The target is a putative pterin-4-alpha-carbinolamine dehydratase from Sulfolobales.

Target sequence: MSGISSKELEELKINGWIVLENGKKIKKEFRFKDFKQSVDFLKDIQPSADALDHHPDVCVYYNRVVVELTTHDVGGLTDLDYKLAIKLDELYKMKTS

Starting nanobody, numbered sequentially along the chain: QVKLEESGGGSVQAGGSLRLSCAASGHIPSAYTMGWFRQVPGKEREGVARISSRRGVIWYADSVRDRFTISQDNAKNTVYLQMNSLKLEDTAIYYCTLIVRSKYNRDAADYVWGQGTQVTVSS

This is the structural model for those sequences.
Amino acid sequence: MSGISSKELEELKINGWIVLENGKKIKKEFRFKDFKQSVDFLKDIQPSADALDHHPDVCVYYNRVVVELTTHDVGGLTDLDYKLAIKLDELYKMKTS
Amino acid sequence: QVKLEESGGGSVQAGGSLRLSCAASGHIPSAYTMGWFRQVPGKEREGVARISSRRGVIWYADSVRDRFTISQDNAKNTVYLQMNSLKLEDTAIYYCTLIVRSKYNRDAADYVWGQGTQVTVSS
Repeated sequence: MSGISSKELEELKINGWIVLENGKKIKKEFRFKDFKQSVDFLKDIQPSADALDHHPDVCVYYNRVVVELTTHDVGGLTDLDYKLAIKLDELYKMKTS
Repeated sequence: QVKLEESGGGSVQAGGSLRLSCAASGHIPSAYTMGWFRQVPGKEREGVARISSRRGVIWYADSVRDRFTISQDNAKNTVYLQMNSLKLEDTAIYYCTLIVRSKYNRDAADYVWGQGTQVTVSS
């Protein structure tokens, strides 16, 4: 298993992920039409997170879902954060298209 | 109670490579993270690379990303740091560490430190 590469990290930034804590955490806000879609998105995250055995910190604010990713095992970003972030972007696209 | 034995430091010209090793012995926990910090005299220690024992997840500092590779041999409780494309700013004392995180507080960790290994990169 490799760590997150510089190329992968730049891809996440281009996709709207904000890098925090000197490169140790990423954050993205997902916006929806209503509360129901926010809850549905949160539910859709679970199978992907469970499959990776890697779970986000999530806050829901009515029609917004704020997701933060980091790998606590090592105190920073890993390829698990990258994989989950990419999957969340895919789920969001499917739900809002 | 955990002892860390470090090896592999030395001097190299810029652009060269070195490989560090660190073996843990003694009363080793079932889950831990190993890796390296480095310190330039007069500056604070900074993390370089870490790998978790169970999941094998890896973190690199931005300054070494894509140049350094950490790996492990869990049968020997040993980690390796392959350092390629070395730069003058990589000159430091490299400290092996073993890290145990609290299962009750993800932000709390206990560190075991090695004695340090000098790496010197010259032009």

All structures and effects described here come from computation, and none was measured in an experiment.

The first variant combines S52V and W59Q in the binder's CDR2 and is predicted to be very harmful. In the parent sequence, S52 lies at the edge of contact with target D73 and V74, while W59 rests against target V74 and G76. The variant has no reliable docked structure. Losing the broad indole surface is a plausible cause, though a branched valine could also crowd the target loop.

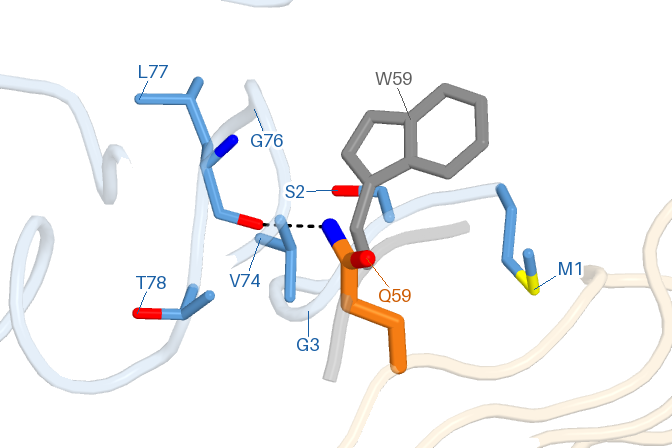
W59Q near target V74, G76 and L77, with the old side chain gray, the new one orange and target residues blue. Each close-up shows one of several predicted models, with close polar atoms joined by dashes; the text follows the consensus of the predictions, so the two can differ.

With I58A, also in CDR2, computed binding goes up sharply. The isoleucine lay against S2 and G3 at the target's N-terminus. Alanine keeps the contact with S2 and adds a backbone-to-backbone hydrogen bond to it, while binder framework residue D66 gains packing against target S6. The smaller side chain probably lets the two main chains approach closely enough to pair. This variant becomes the parent sequence.

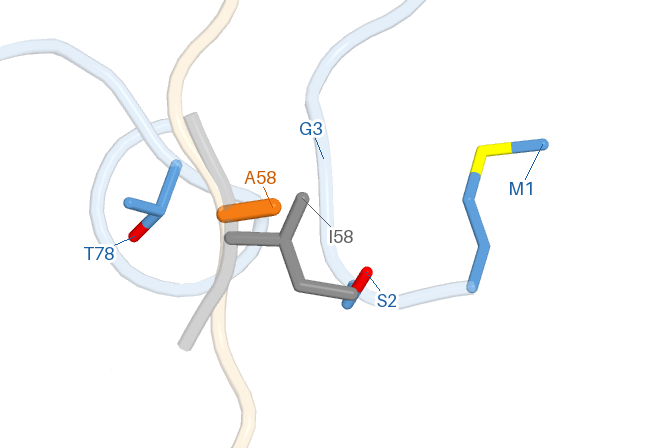
I58A beside target M1, S2 and G3.

Pairing R50F with A58Y in CDR2 is predicted to be strongly harmful. Binder R50 donates hydrogen bonds to the backbone of target V74 and G75, which phenylalanine cannot do, and tyrosine puts bulk back where A58 meets target S2. Either could matter, and the model finds no convincing binding mode to separate them.

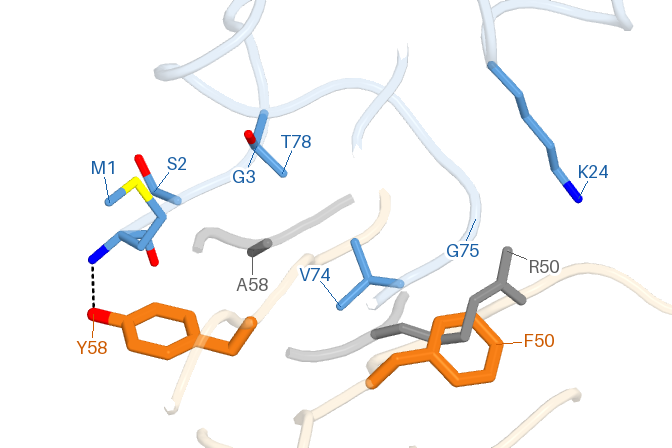
R50F and A58Y with target S2, K24, V74 and G75.

The CDR2 edit G56Y lowers computed binding steeply. Glycine only grazes target S2, whereas the tyrosine's backbone forms a hydrogen bond to it, so the contacts do not explain the loss. The loop may need a conformation that glycine adopts more easily than other residues.

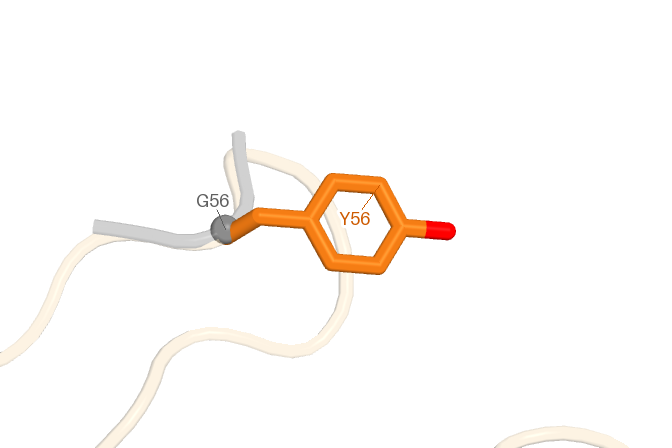
G56Y, with no target residue near enough to be drawn.

Computed binding also falls far with T33A and R50L, and no dependable complex emerges. In the parent sequence, T33 of CDR1 hydrogen-bonds to the backbone of target D73, and both it and R50 lie against target V74. Alanine and leucine offer only hydrocarbon, which presumably leaves the polar backbone of this target loop short of partners.

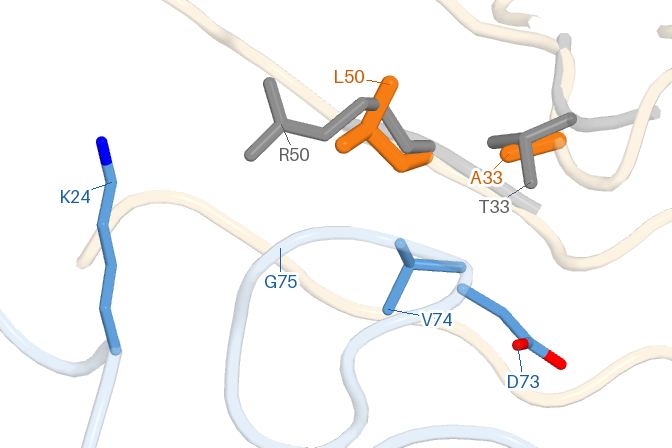
T33A and R50L overlaid on the parent's pose, near target D73, V74 and G75.

R50K together with I51F, both in CDR2, is predicted to be helpful. Lysine keeps the hydrogen bond and packing with target V74. It gives up the bond to target G75, but also ends the close approach to the like-charged target K24. F51, like the isoleucine before it, makes only marginal contact.

Nearby, binder R55 trades its salt bridge with target D73 for a hydrogen bond to the backbone of target L52 and packing on L80. Binder T33 and W59 lose their packing on target V74 and K24, respectively. Relief of charge repulsion is a reasonable explanation for the gain, although neither edit is tested alone. Both pass into the parent sequence.

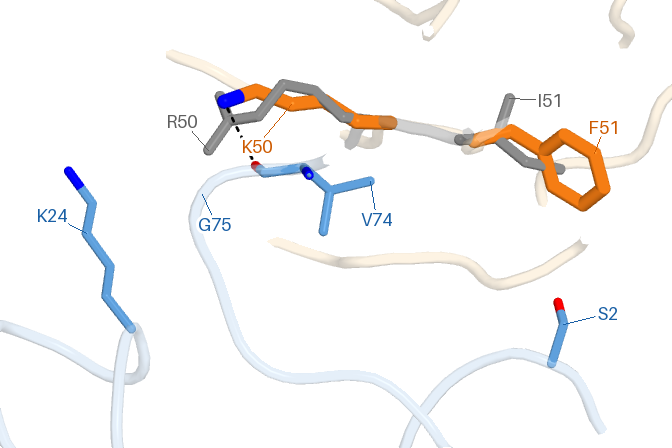
R50K and I51F among target S2, K24, V74 and G75.

I28T in CDR1 and N105H in CDR3 are together predicted to be harmless, with no clear benefit. Neither position holds a lasting contact with the target before or after, which probably accounts for the tolerance. The parent sequence stays as it is.

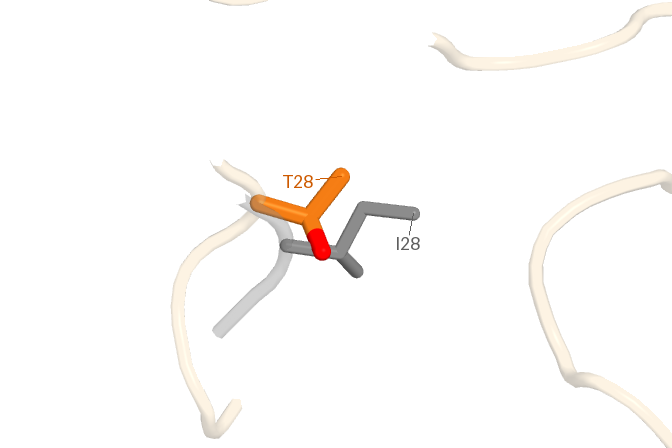
I28T, with no target residue within drawing range.

The CDR2 pair K50Y and V57S sends computed binding far down and leaves the docking uncertain. Tyrosine replaces the flexible amine that reaches the backbone of target V74. Serine removes the nonpolar surface that V57 sets against target T78 and L80. The variant thus disturbs a polar and a hydrophobic contact at once, and their shares in the loss are unknown.

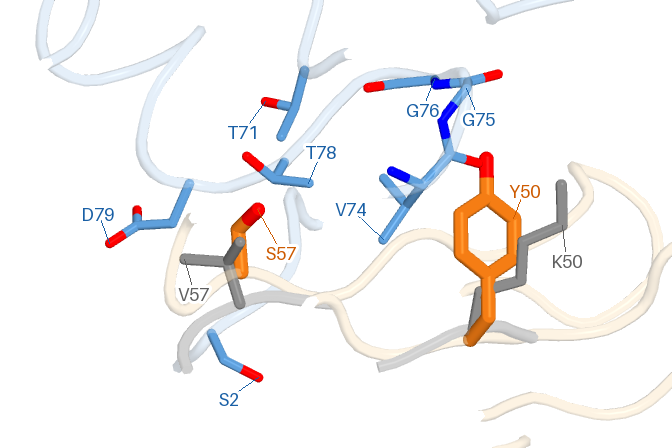
K50Y and V57S overlaid on the parent's pose, near target V74, G75 and T78.

V57I with the CDR3 edit R106P is predicted to do considerable harm. Isoleucine retains target T78 and L80 and reaches T71 as well, but proline abandons the packing of R106 on target H72. Binder R55 also loses its hold on target L52 and L80, and binder A58 its packing on target S2. The extra methyl group may displace its neighbors, or the proline may reshape CDR3.

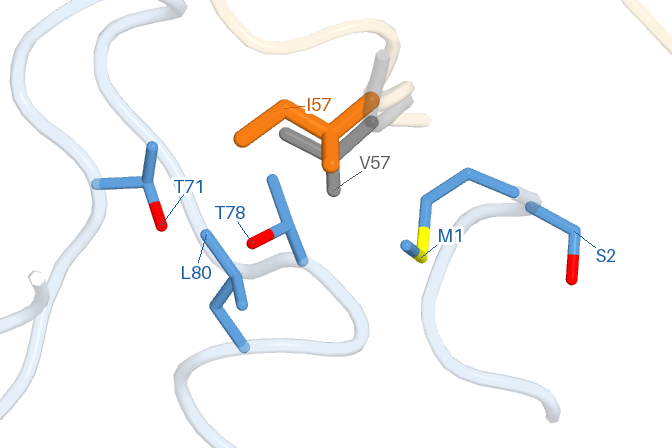
V57I next to target T71, T78 and L80.

On its own, T33H in CDR1 makes computed binding go down. Histidine lies against target D73 but does not reproduce the threonine's hydrogen bond to that residue's backbone. A short hydroxyl side chain appears better placed for this bond than a larger ring, even a polar one.

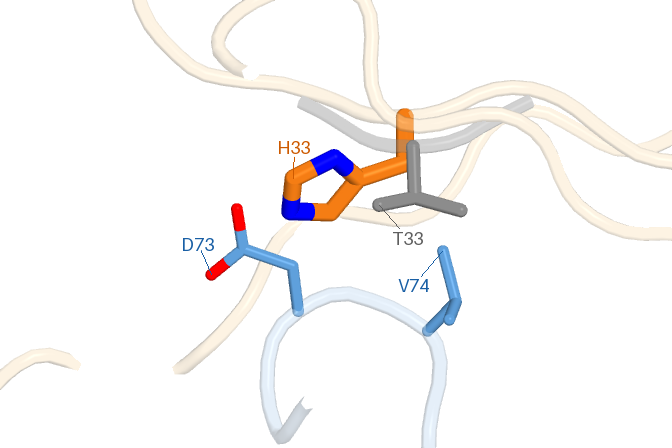
T33H beside target D73 and V74.

A large drop in computed binding follows R55Y and V57L in CDR2, with no well-defined complex. Binder R55 hydrogen-bonds to the backbone of target L52 and D53 and shares target L80 with V57. Tyrosine cannot match the several donors of a guanidinium group, and leucine changes the shape of the adjoining nonpolar contact.

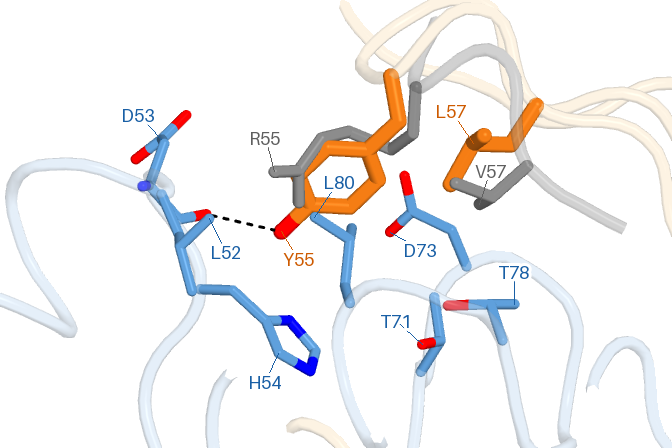
R55Y and V57L with target L52, D53, T78 and L80.

S52T combined with R55E is likewise predicted to be very harmful, and the model cannot place this binder reliably. In the current parent sequence, S52 hydrogen-bonds to target D73 and sits against it, so threonine's added methyl may not fit. Glutamate cannot donate the hydrogen bonds of R55, and it brings negative charge near target D53 and D73, where repulsion is likely.

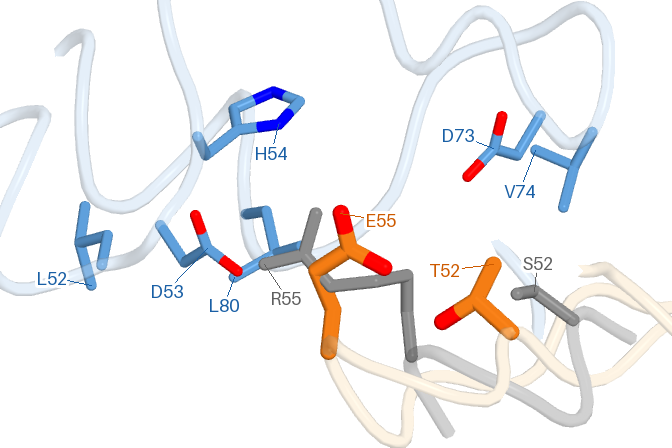
S52T and R55E near target L52, D53 and D73.

The CDR3 edit R101W leaves computed binding essentially unchanged. Tryptophan keeps the packing on target D73 but loses the arginine's hydrogen bonds to the backbone of target H72 and D73, while binder R65 gains a contact with target I4. Those bonds may contribute little, or the new packing may offset them. The edit is not carried forward.

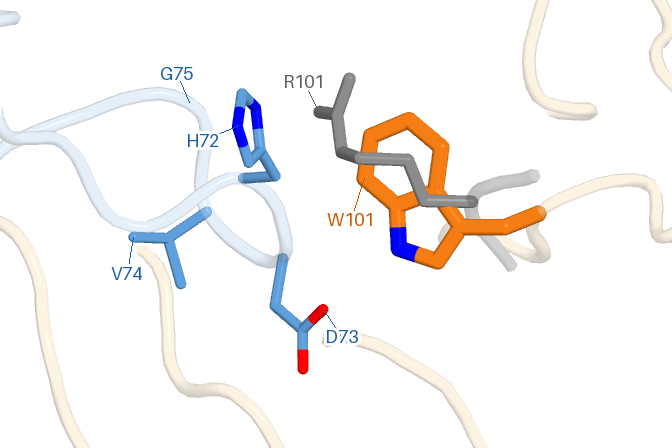
R101W beside target H72, D73 and V74.

Making R55N and G56A together in CDR2 lowers computed binding greatly. Asparagine still touches target L80 but forms neither hydrogen bond to the backbone of target L52 and D53, probably because it is too short. Alanine, like glycine, only brushes target S2, though it may restrict the loop's conformation.

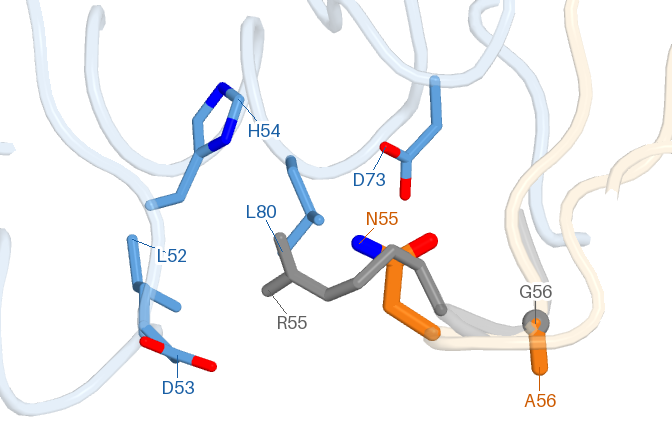
R55N and G56A near target L52, D53 and L80.

A58V with R106D is predicted to be markedly harmful. Valine lies against target M1 and S2 but loses the main-chain bond to S2, and aspartate all but lets go of target H72. Binder F51, Y60 and I70 gain contacts with target M1, while binder R55 loses target L52 and L80. The target's N-terminus seems to settle into a different arrangement, and the new contacts do not make up for the losses.

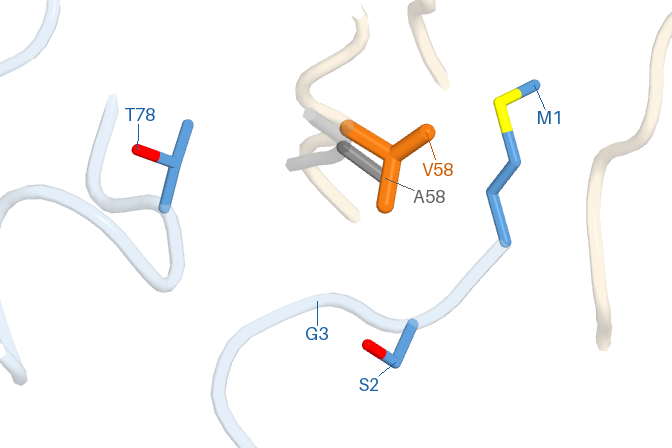
A58V beside target M1, S2 and G3.

With R55Y and V57F, computed binding goes down a long way and no credible pose is found. The variant gives up the arginine's bonds to the backbone of target L52 and D53 and places two aromatic rings near target L80, where crowding is plausible. Both variants containing R55Y fare badly, but each also enlarges position 57, so the cause remains shared or unresolved.

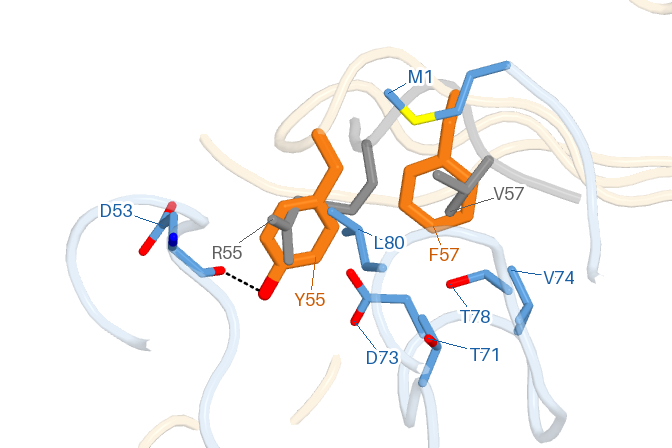
R55Y and V57F with target D53, T71, T78 and L80.

A58Y alone is predicted to be severely harmful. Tyrosine covers target M1 and S2, and binder Y60 and R55 gain contacts with target M1 and D73, respectively. However, the main-chain bond to target S2 disappears, as do the packing and backbone hydrogen bond of binder D66 with target S6. Isoleucine, valine and tyrosine at position 58 all lack the S2 bond, which supports the inference that this site needs a small side chain.

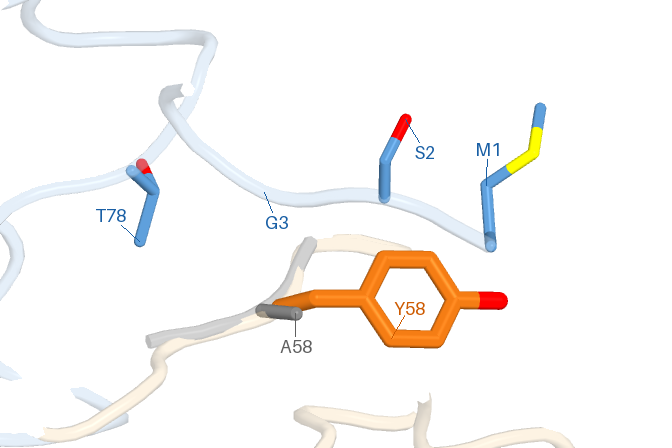
A58Y against target M1, S2 and G3.

T33Q in CDR1 with R54Y in CDR2 brings computed binding down heavily, without a trustworthy model of the complex. Both original residues engage target D73, T33 through a hydrogen bond to its backbone and R54 through a salt bridge. Glutamine may be too long to preserve the first, and neutral tyrosine cannot form the second.

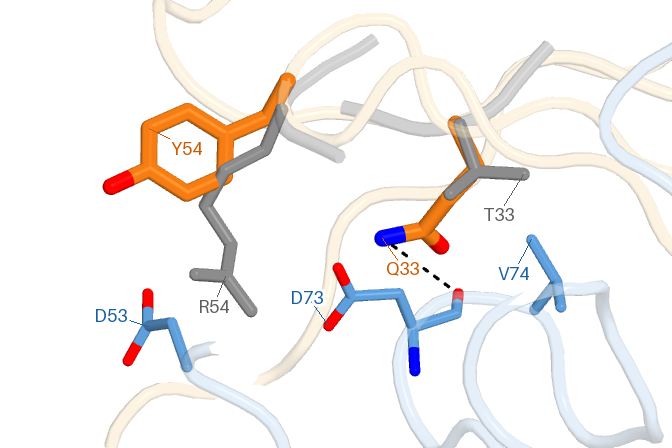
T33Q and R54Y near target D53, D73 and V74.

The best design overall carries I58A, R50K and I51F, and its predicted binding is far better than that of the starting nanobody, with a confidently modelled interface.

Final sequence: QVKLEESGGGSVQAGGSLRLSCAASGHIPSAYTMGWFRQVPGKEREGVAKFSSRRGVAWYADSVRDRFTISQDNAKNTVYLQMNSLKLEDTAIYYCTLIVRSKYNRDAADYVWGQGTQVTVSS

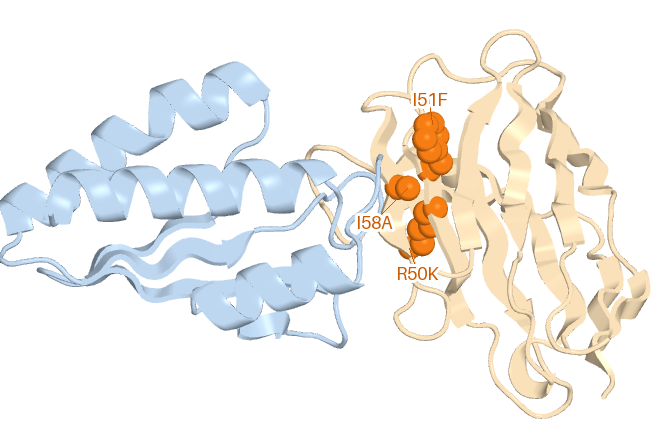
The final complex, with the target pale blue, the binder pale orange and side chains that differ from the start as orange spheres.

The predictions favor a binder that meets the target's H72 to G76 loop with well-placed polar groups. These are short hydroxyl side chains at binder positions 33 and 52, arginine at 54 for target D73, and lysine at 50 for the backbone of target V74. Binder R55 supplies long-reaching donors for the backbone of target L52 and D53. Nonpolar contact comes from W59 on target V74, G76 and L77, and from a compact V57 on target T78 and L80. Binder R106 rests on target H72, while position 101 accepts either arginine or tryptophan. Many of these preferences rest on paired edits and are therefore tentative.

The clearest computed preferences are for alanine at binder position 58, where the main chain pairs with target S2, for glycine over tyrosine at 56, and for threonine over histidine at 33. Framework residues R65 and D66 extend the interface along target I4 to S6. The predictions argue against bulk at 56 and 58 and, less directly, against acidic groups near target D53 and D73 or nonpolar replacements for the donors that bind the target's exposed backbone.